Engineer: The target is a Knr4/Smi1-like domain-containing protein from Bacillaceae.

Target sequence: MYSNKILGTKDNILEADLQALEKIFNFIFPSSFKNHYLLYNGGYPEKGLHVGNDYNEYVVDNFIPVKNENGRSLFSFLPLLNDEKIKPSWLIPFADEEGGNLFCFSISEKDNGAIYYYNHEFEYGDNPENHIVYLSQSLPNFINKLVEYNE

Starting minibinder: MSELERQLGRPGLDVVKLLRNLMMFGAREIPREYADRVRAAIASGDLDDEELREIFRELAAIAREVMGLDPDEERRMREKLERRLAKRRAARQ

Modelled complex:
Amino acid sequence: MYSNKILGTKDNILEADLQALEKIFNFIFPSSFKNHYLLYNGGYPEKGLHVGNDYNEYVVDNFIPVKNENGRSLFSFLPLLNDEKIKPSWLIPFADEEGGNLFCFSISEKDNGAIYYYNHEFEYGDNPENHIVYLSQSLPNFINKLVEYNE
Amino acid sequence: MSELERQLGRPGLDVVKLLRNLMMFGAREIPREYADRVRAAIASGDLDDEELREIFRELAAIAREVMGLDPDEERRMREKLERRLAKRRAARQ
Repeated sequence: MYSNKILGTKDNILEADLQALEKIFNFIFPSSFKNHYLLYNGGYPEKGLHVGNDYNEYVVDNFIPVKNENGRSLFSFLPLLNDEKIKPSWLIPFADEEGGNLFCFSISEKDNGAIYYYNHEFEYGDNPENHIVYLSQSLPNFINKLVEYNE
Repeated sequence: MSELERQLGRPGLDVVKLLRNLMMFGAREIPREYADRVRAAIASGDLDDEELREIFRELAAIAREVMGLDPDEERRMREKLERRLAKRRAARQ
């Protein structure tokens, strides 16, 4: 599916699991995300470094699994961020940088499926819309453009 | 350049960033006073490798309980910590 390997995935999920998330949390997955999750439940990319147009570095360390017997999942994680004071309502997280800042996809009609980074270190009294960075037009473009991160 | 980067150097700052990210993982359930003490301790630059490992273990335990940090995620973060500690040691020599 990608030129970049996805490693460490959990057990496969069903389309019904995605449909349940859509119903519970009232959104529709972009088709690129449905296609991704039906093949890759969680895991991490072999090449994880995104160099943005701003020349900042963003590292993808974990895809958040749809379901997970041994830890967090989209089912358990999305309720924790369902507050406009914490996260822009039009962004859905799908991955993170070492469990901290978030990679999100847009559910806005304008740029549905586009990839953003959300820096929530500024959640104390600051407008979350001020802490997003556009990264990519789509999930496949984003994953295929990740390069090796050599710390 | 931040004061923290000047105090710790780049390898030391990378260790701090990992621990801060892990603390963010559990942040909503970590008491503010505890989080402030941990931040101050790791920012001091005075902690040796084993003290930083202990902070990692404490934060990972909270993240497991609160946010569901899973064993694979924790293992990969621990491996990153060890690589960053090694670079920190090398930079101090």

Analyst: All the structures and binding effects here come from computed models of the complex, not from measurement.

Engineer: What does p.Asp70Arg do to the starting binder?

Analyst: Asp70, in a binder loop, forms a salt bridge with target Lys10 and a hydrogen bond with target Asn68. The mutant ranks far worse, and no reliable binding arrangement emerges. Reversing the charge probably turns attraction to that lysine into repulsion.

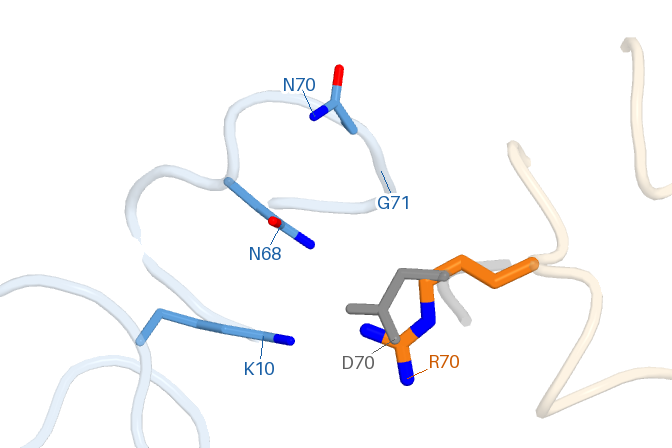
Binder p.Asp70Arg near target Lys10 and Asn68, with the old side chain gray, the new one orange and target residues blue. Only one of the repeated predictions is pictured each time, with dashes for its possible hydrogen bonds; the text follows the consensus of the predictions, so the two can differ.

Engineer: What about p.Phe25Leu, in helix 2?

Analyst: Phe25 rests against target Arg72 and Gly99. The modelled interface is about as good as before, so the starting design remains the current lead. The binder repositions, with leucine meeting target Leu81 and binder Lys17 pairing with target Glu97, while binder Met24 leaves target Gly100. Gains and losses seem to cancel.

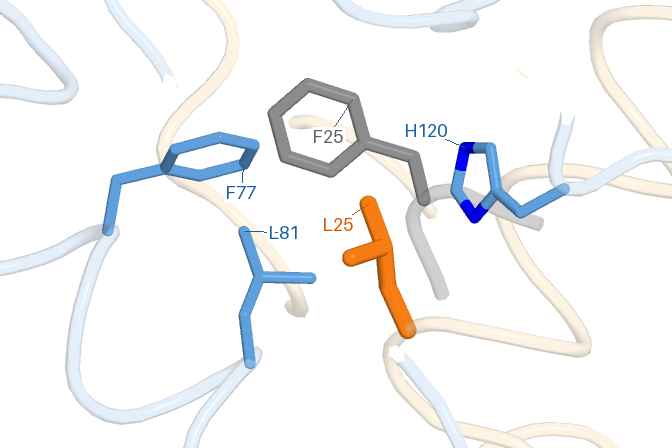
Binder p.Phe25Leu near target Phe77, Leu81 and His120, with the old binder superimposed on the new pose.

Engineer: And p.Arg76Tyr, in helix 5?

Analyst: Arg76 lies against target Tyr44 and hydrogen-bonds to target Asn62 and the backbone of target Asp61. This mutant is expected to be a much weaker binder, and the prediction cannot place it with confidence. A rigid, neutral ring probably cannot reproduce arginine's reach and spread of hydrogen-bond donors.

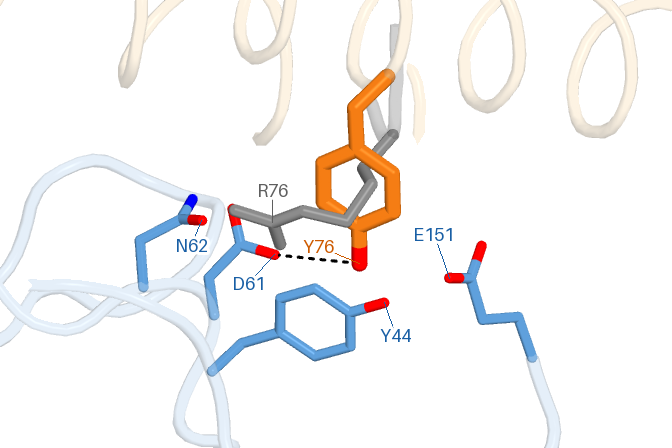
Binder p.Arg76Tyr with target Tyr44, Asp61 and Asn62.

Engineer: How does p.Glu73Ala fare, in the same helix?

Analyst: Glu73 contacts target Asn62 and forms a salt bridge with target Arg72. The modelled interface deteriorates. Alanine only grazes Asn62, the binder moves, and its Asp72 loses a salt bridge to target Lys10. The glutamate's charge pairing likely helps hold this stretch in place.

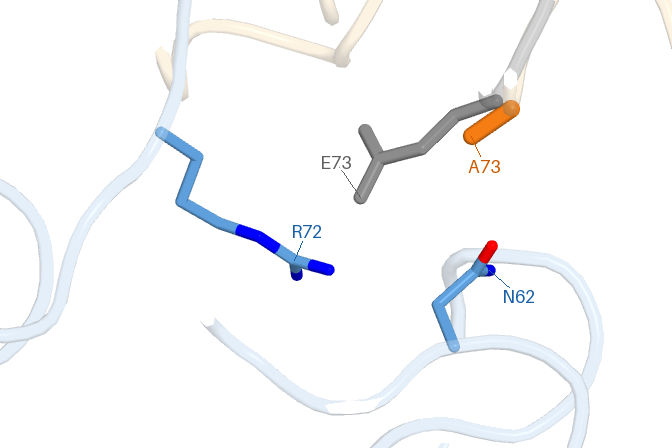
Binder p.Glu73Ala with target Asn62 and Arg72.

Engineer: What happens with p.Met67Leu, in helix 4?

Analyst: Met67 sits against target Phe77 and Leu80. The mutant ranks better and becomes the current lead. Leucine itself just brushes target Arg72, but the binder settles differently. Its Phe25 reaches target Phe77 and His120, and its Arg20 hydrogen-bonds to the backbone of target Gly99, although its Met24 and Lys87 each give up a contact. The benefit may be indirect, with the shorter side chain letting helix 2 seat better.

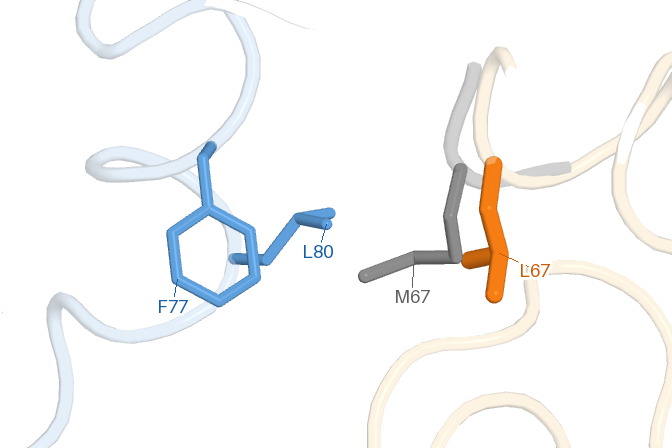
Binder p.Met67Leu with target Phe77 and Leu80.

Engineer: With Leu67 carried forward, what does p.Arg10Thr do?

Analyst: Arg10 is in a binder loop and has no consistent partner on the target. The ranking is essentially unchanged, and the replacement is not kept. Threonine finds no partner either, which fits a position contributing little to the interface.

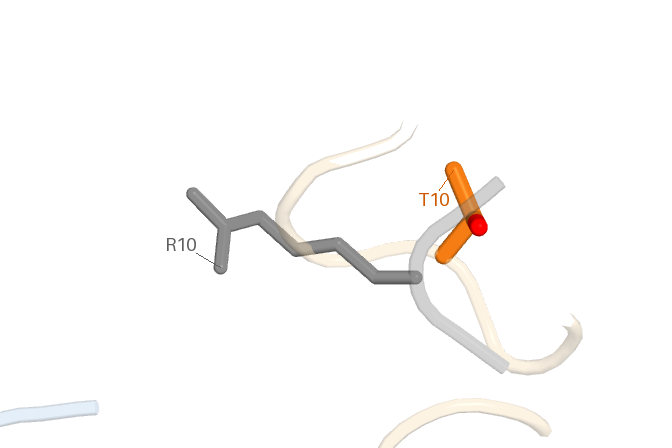
Binder p.Arg10Thr, with the old binder superimposed on the new pose and no target residue near enough to draw.

Engineer: What about p.Arg76Leu?

Analyst: In the current lead, binder Arg76 still engages target Tyr44, Asp61 and Asn62. The mutant ranks far worse, with no dependable docking. Leucine offers a hydrophobic surface but no side-chain hydrogen bonds. Together with the tyrosine result, that suggests the site needs arginine's polar, charged tip as well as its bulk.

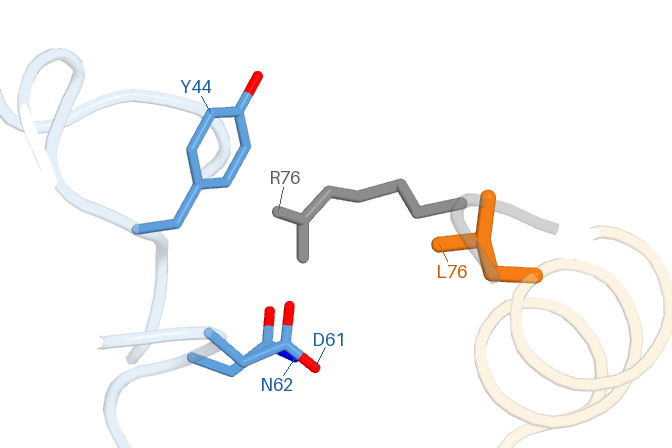
Binder p.Arg76Leu with target Tyr44, Asp61 and Asn62.

Engineer: And p.Lys80Leu, one turn along helix 5?

Analyst: Lys80 forms salt bridges with target Asp61 and Glu98 and lies against target Glu151. A much weaker binder is expected, and its position on the target becomes uncertain. Leucine probably leaves this acidic cluster without a balancing charge.

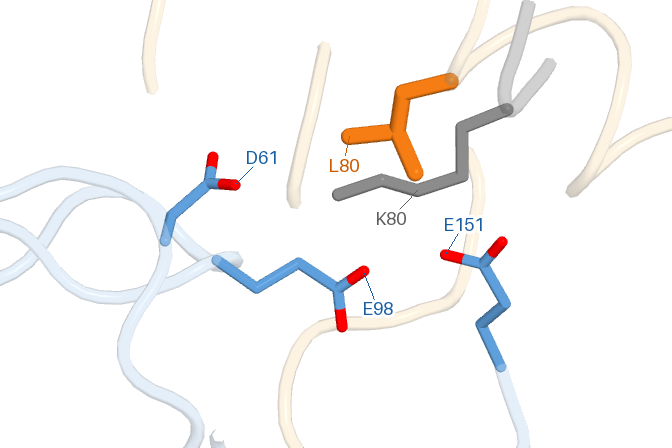
Binder p.Lys80Leu near target Asp61, Glu98 and Glu151, with the mutant superimposed on the earlier design's pose.

Engineer: How does p.Lys17Arg do, in helix 2?

Analyst: Lys17 runs alongside target Glu98 and Gly99. The mutant ranks worse. The binder shifts, and arginine keeps the contact with Gly99 but not Glu98, while binder Arg20 adds contact with target Glu121. Since the charge is preserved, arginine's broader tip may be the difficulty.

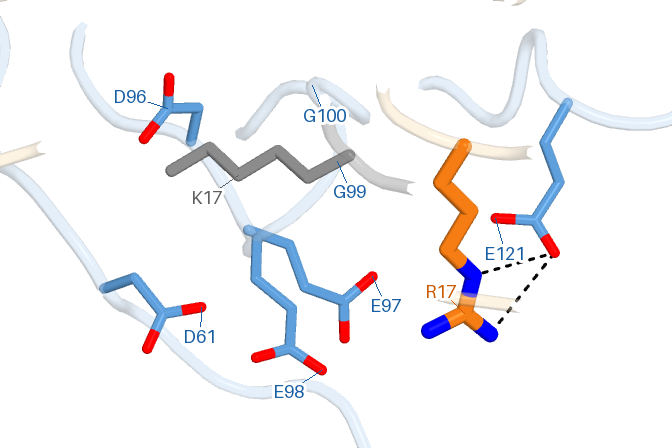
Binder p.Lys17Arg among target residues including Glu97, Glu98, Gly99 and Glu121.

Engineer: What about p.Leu13Ile, also in helix 2?

Analyst: Leu13 has no regular contact with the target. The modelled interface improves, making this mutant the current lead. Isoleucine has no regular contact either, but binder Met24 regains its place against target Gly100. Branching nearer the backbone might adjust how the helix sits, though the contacts do not establish a cause.

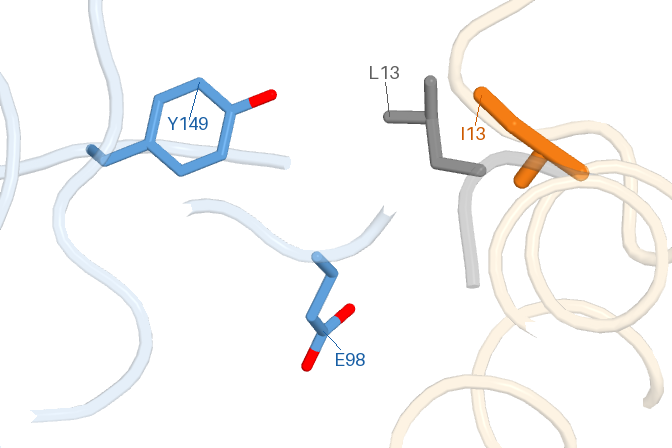
Binder p.Leu13Ile with target Glu98 and Tyr149.

Engineer: With both Ile13 and Leu67 in place, what does p.Met1Phe do?

Analyst: Met1, at the binder's N-terminus, lies against target Glu121 and hydrogen-bonds to it through its own backbone. The modelled interface deteriorates sharply. Phenylalanine keeps no lasting hold on the target. Even the backbone bond disappears, so the stiffer ring may keep the terminus from approaching Glu121.

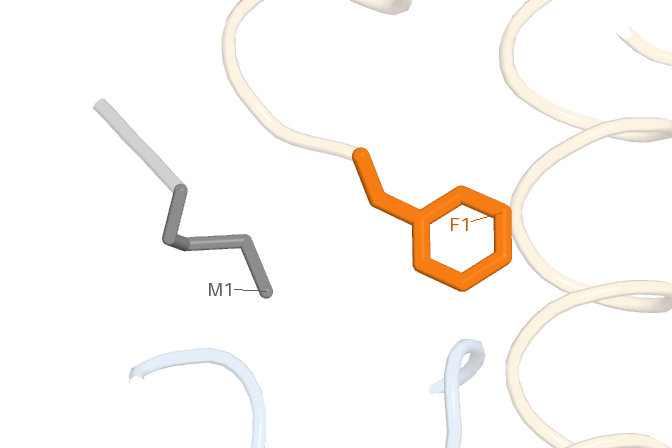
Binder p.Met1Phe, with the old binder superimposed on the new pose and no target residue within drawing range.

Engineer: What does p.Lys17Arg do in this background?

Analyst: Binder Lys17 again lies along target Glu98 and Gly99. The mutant ranks far worse. Arginine keeps both contacts and even forms a salt bridge with Glu98, but binder Met24 comes away from target Gly100. In both backgrounds the broader tip may disturb the seating of helix 2, and an added salt bridge does not guarantee a better interface.

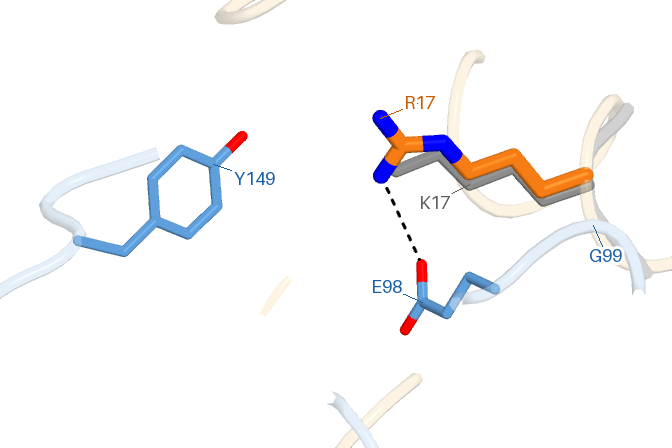
Binder p.Lys17Arg with target Glu98, Gly99 and Tyr149.

Engineer: And p.Arg20Asn, further along that helix?

Analyst: Arg20 rests on target Gly99, hydrogen-bonds to its backbone and forms a salt bridge with target Glu121. This mutant is expected to bind far more weakly. Asparagine scarcely reaches Glu121, and the binder slides, its Lys17 trading target Glu98 and Gly99 for Glu97 and its Phe25 leaving target Phe77. A short, neutral side chain apparently cannot span Gly99 and Glu121.

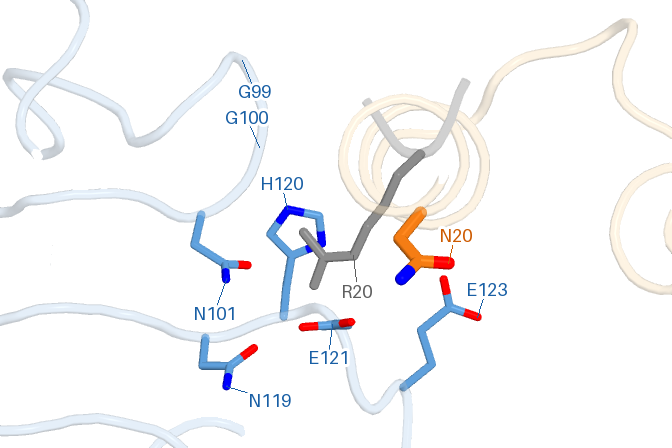
Binder p.Arg20Asn among target residues including Gly99, His120 and Glu121.

Engineer: What happens with p.Arg84Leu, in helix 5?

Analyst: Arg84 makes a salt bridge with target Glu151. The modelled interface deteriorates greatly. Leucine has only marginal contact there, and the binder changes position. Its Lys87 picks up the backbone of target Glu151, but its Lys17 loses target Glu98 and its Arg20 loses the hydrogen bond to target Gly99. The original charge pair probably helps orient the whole binder.

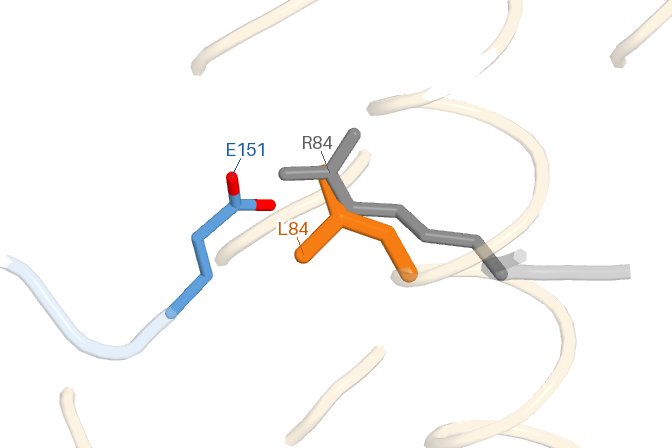
Binder p.Arg84Leu with target Glu151.

Engineer: How about p.Arg20His?

Analyst: Binder Arg20 links target Gly99 and Glu121 in the current lead. With histidine, the design ranks far worse. The ring just skims target His120, binder Met24 leaves target Gly100, and binder Phe25 leaves both Gly100 and target Phe77. Like asparagine, histidine is shorter than arginine and largely uncharged, so the position seems to need length and positive charge.

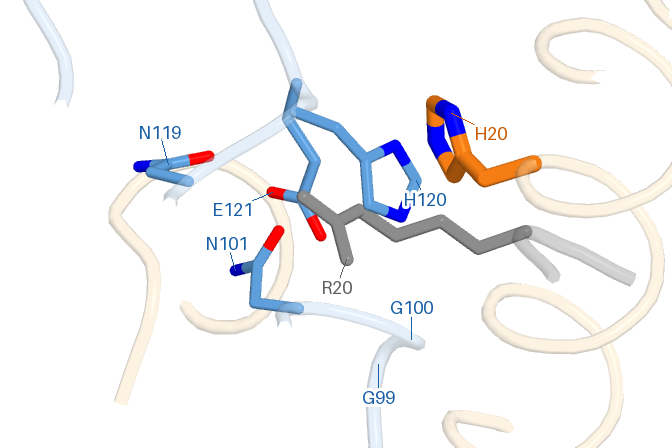
Binder p.Arg20His among target residues including Gly99, Gly100, His120 and Glu121.

Engineer: What does p.Leu67Met do, restoring the original residue while keeping Ile13?

Analyst: Binder Leu67 now lightly touches target Arg72 and Leu80. A much weaker binder is expected. Methionine only brushes Arg72, and as the binder moves, its Met24 and Phe25 both leave target Gly100. New salt bridges, from binder Arg76 to target Asp61 and binder Arg84 to target Glu98, do not compensate. Leucine thus beats methionine in both backgrounds, plausibly through its effect on helix 2.

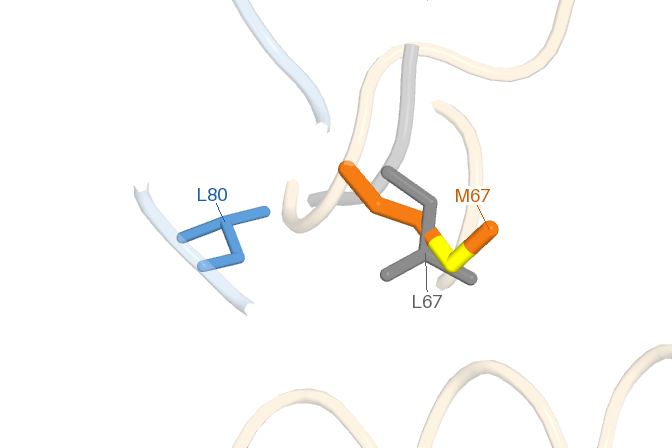
Binder p.Leu67Met with target Leu80.

Engineer: And p.Lys87Asn, late in helix 5?

Analyst: Lys87 has no persistent target contact in the current lead. The mutant ranks worse. Asparagine has none either, yet the binder shifts. Its Ile13 meets target Glu98 and Gly99, while its Lys17 loses Glu98 and its Met24 loses target Gly100. Local contacts do not explain this, though lost positive charge near an acidic surface or asparagine's poorer helix-forming tendency could contribute.

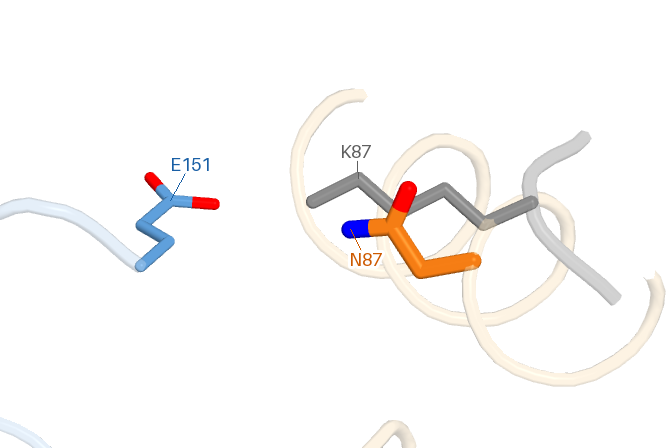
Binder p.Lys87Asn with target Glu151.

Engineer: What about p.Leu67Pro?

Analyst: Binder Leu67 makes those light contacts with target Arg72 and Leu80. The modelled interface deteriorates severely. Proline grazes target Gly71, Arg72 and Ser76. Binder Asn21 and Phe25 gain contacts, but binder Lys17 leaves target Glu98 and Gly99. Proline lacks the backbone hydrogen a helix needs, so it may distort helix 4 beside binder Gly68, which bonds to the backbone of target Arg72.

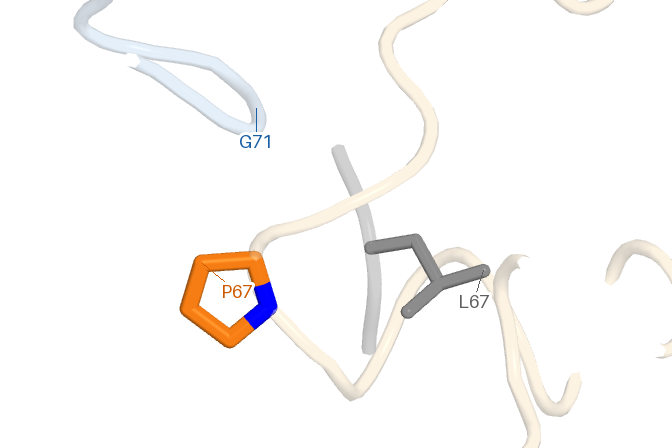
Binder p.Leu67Pro near target Gly71, with the old binder superimposed on the new pose.

Engineer: Which design comes out best overall?

Analyst: The one carrying p.Leu13Ile and p.Met67Leu. It ranks far better than the start, and its interface is predicted with confidence.

Final sequence: MSELERQLGRPGIDVVKLLRNLMMFGAREIPREYADRVRAAIASGDLDDEELREIFRELAAIAREVLGLDPDEERRMREKLERRLAKRRAARQ

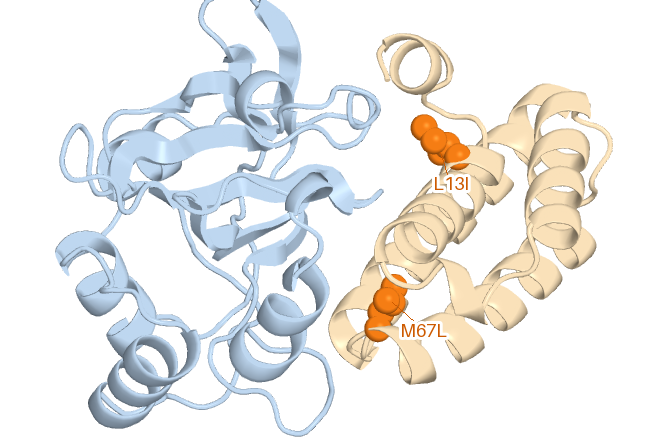
The whole final complex, with the target pale blue, the binder pale orange and the changed side chains, Ile13 and Leu67, as orange spheres.

Engineer: So what does this target want from a binder?

Analyst: The predictions favor long, positive side chains facing its acidic and polar patches. Binder Arg20 spans target Gly99 and Glu121, and binder Arg76 engages target Tyr44, Asp61 and Asn62. Binder Lys80 pairs with target Asp61 and Glu98, and binder Arg84 with target Glu151. Opposite target Lys10 and Arg72, the models prefer acidic residues, binder Asp70 and Glu73 respectively.

They also favor a well-seated helix 2, with binder Met24 and Phe25 against target Gly100 and His120, and Phe25 reaching target Phe77 and Leu81. Leucine was tolerated at binder position 25, but only the starting background was tested. Binder Ile13 and Leu67 appear to support that seating despite little direct contact, and binder Met1 and Lys87 are best retained.

The predictions argue against neutralizing or reversing the paired charges, and against putting arginine at binder position 17, phenylalanine at position 1, or methionine or proline at position 67.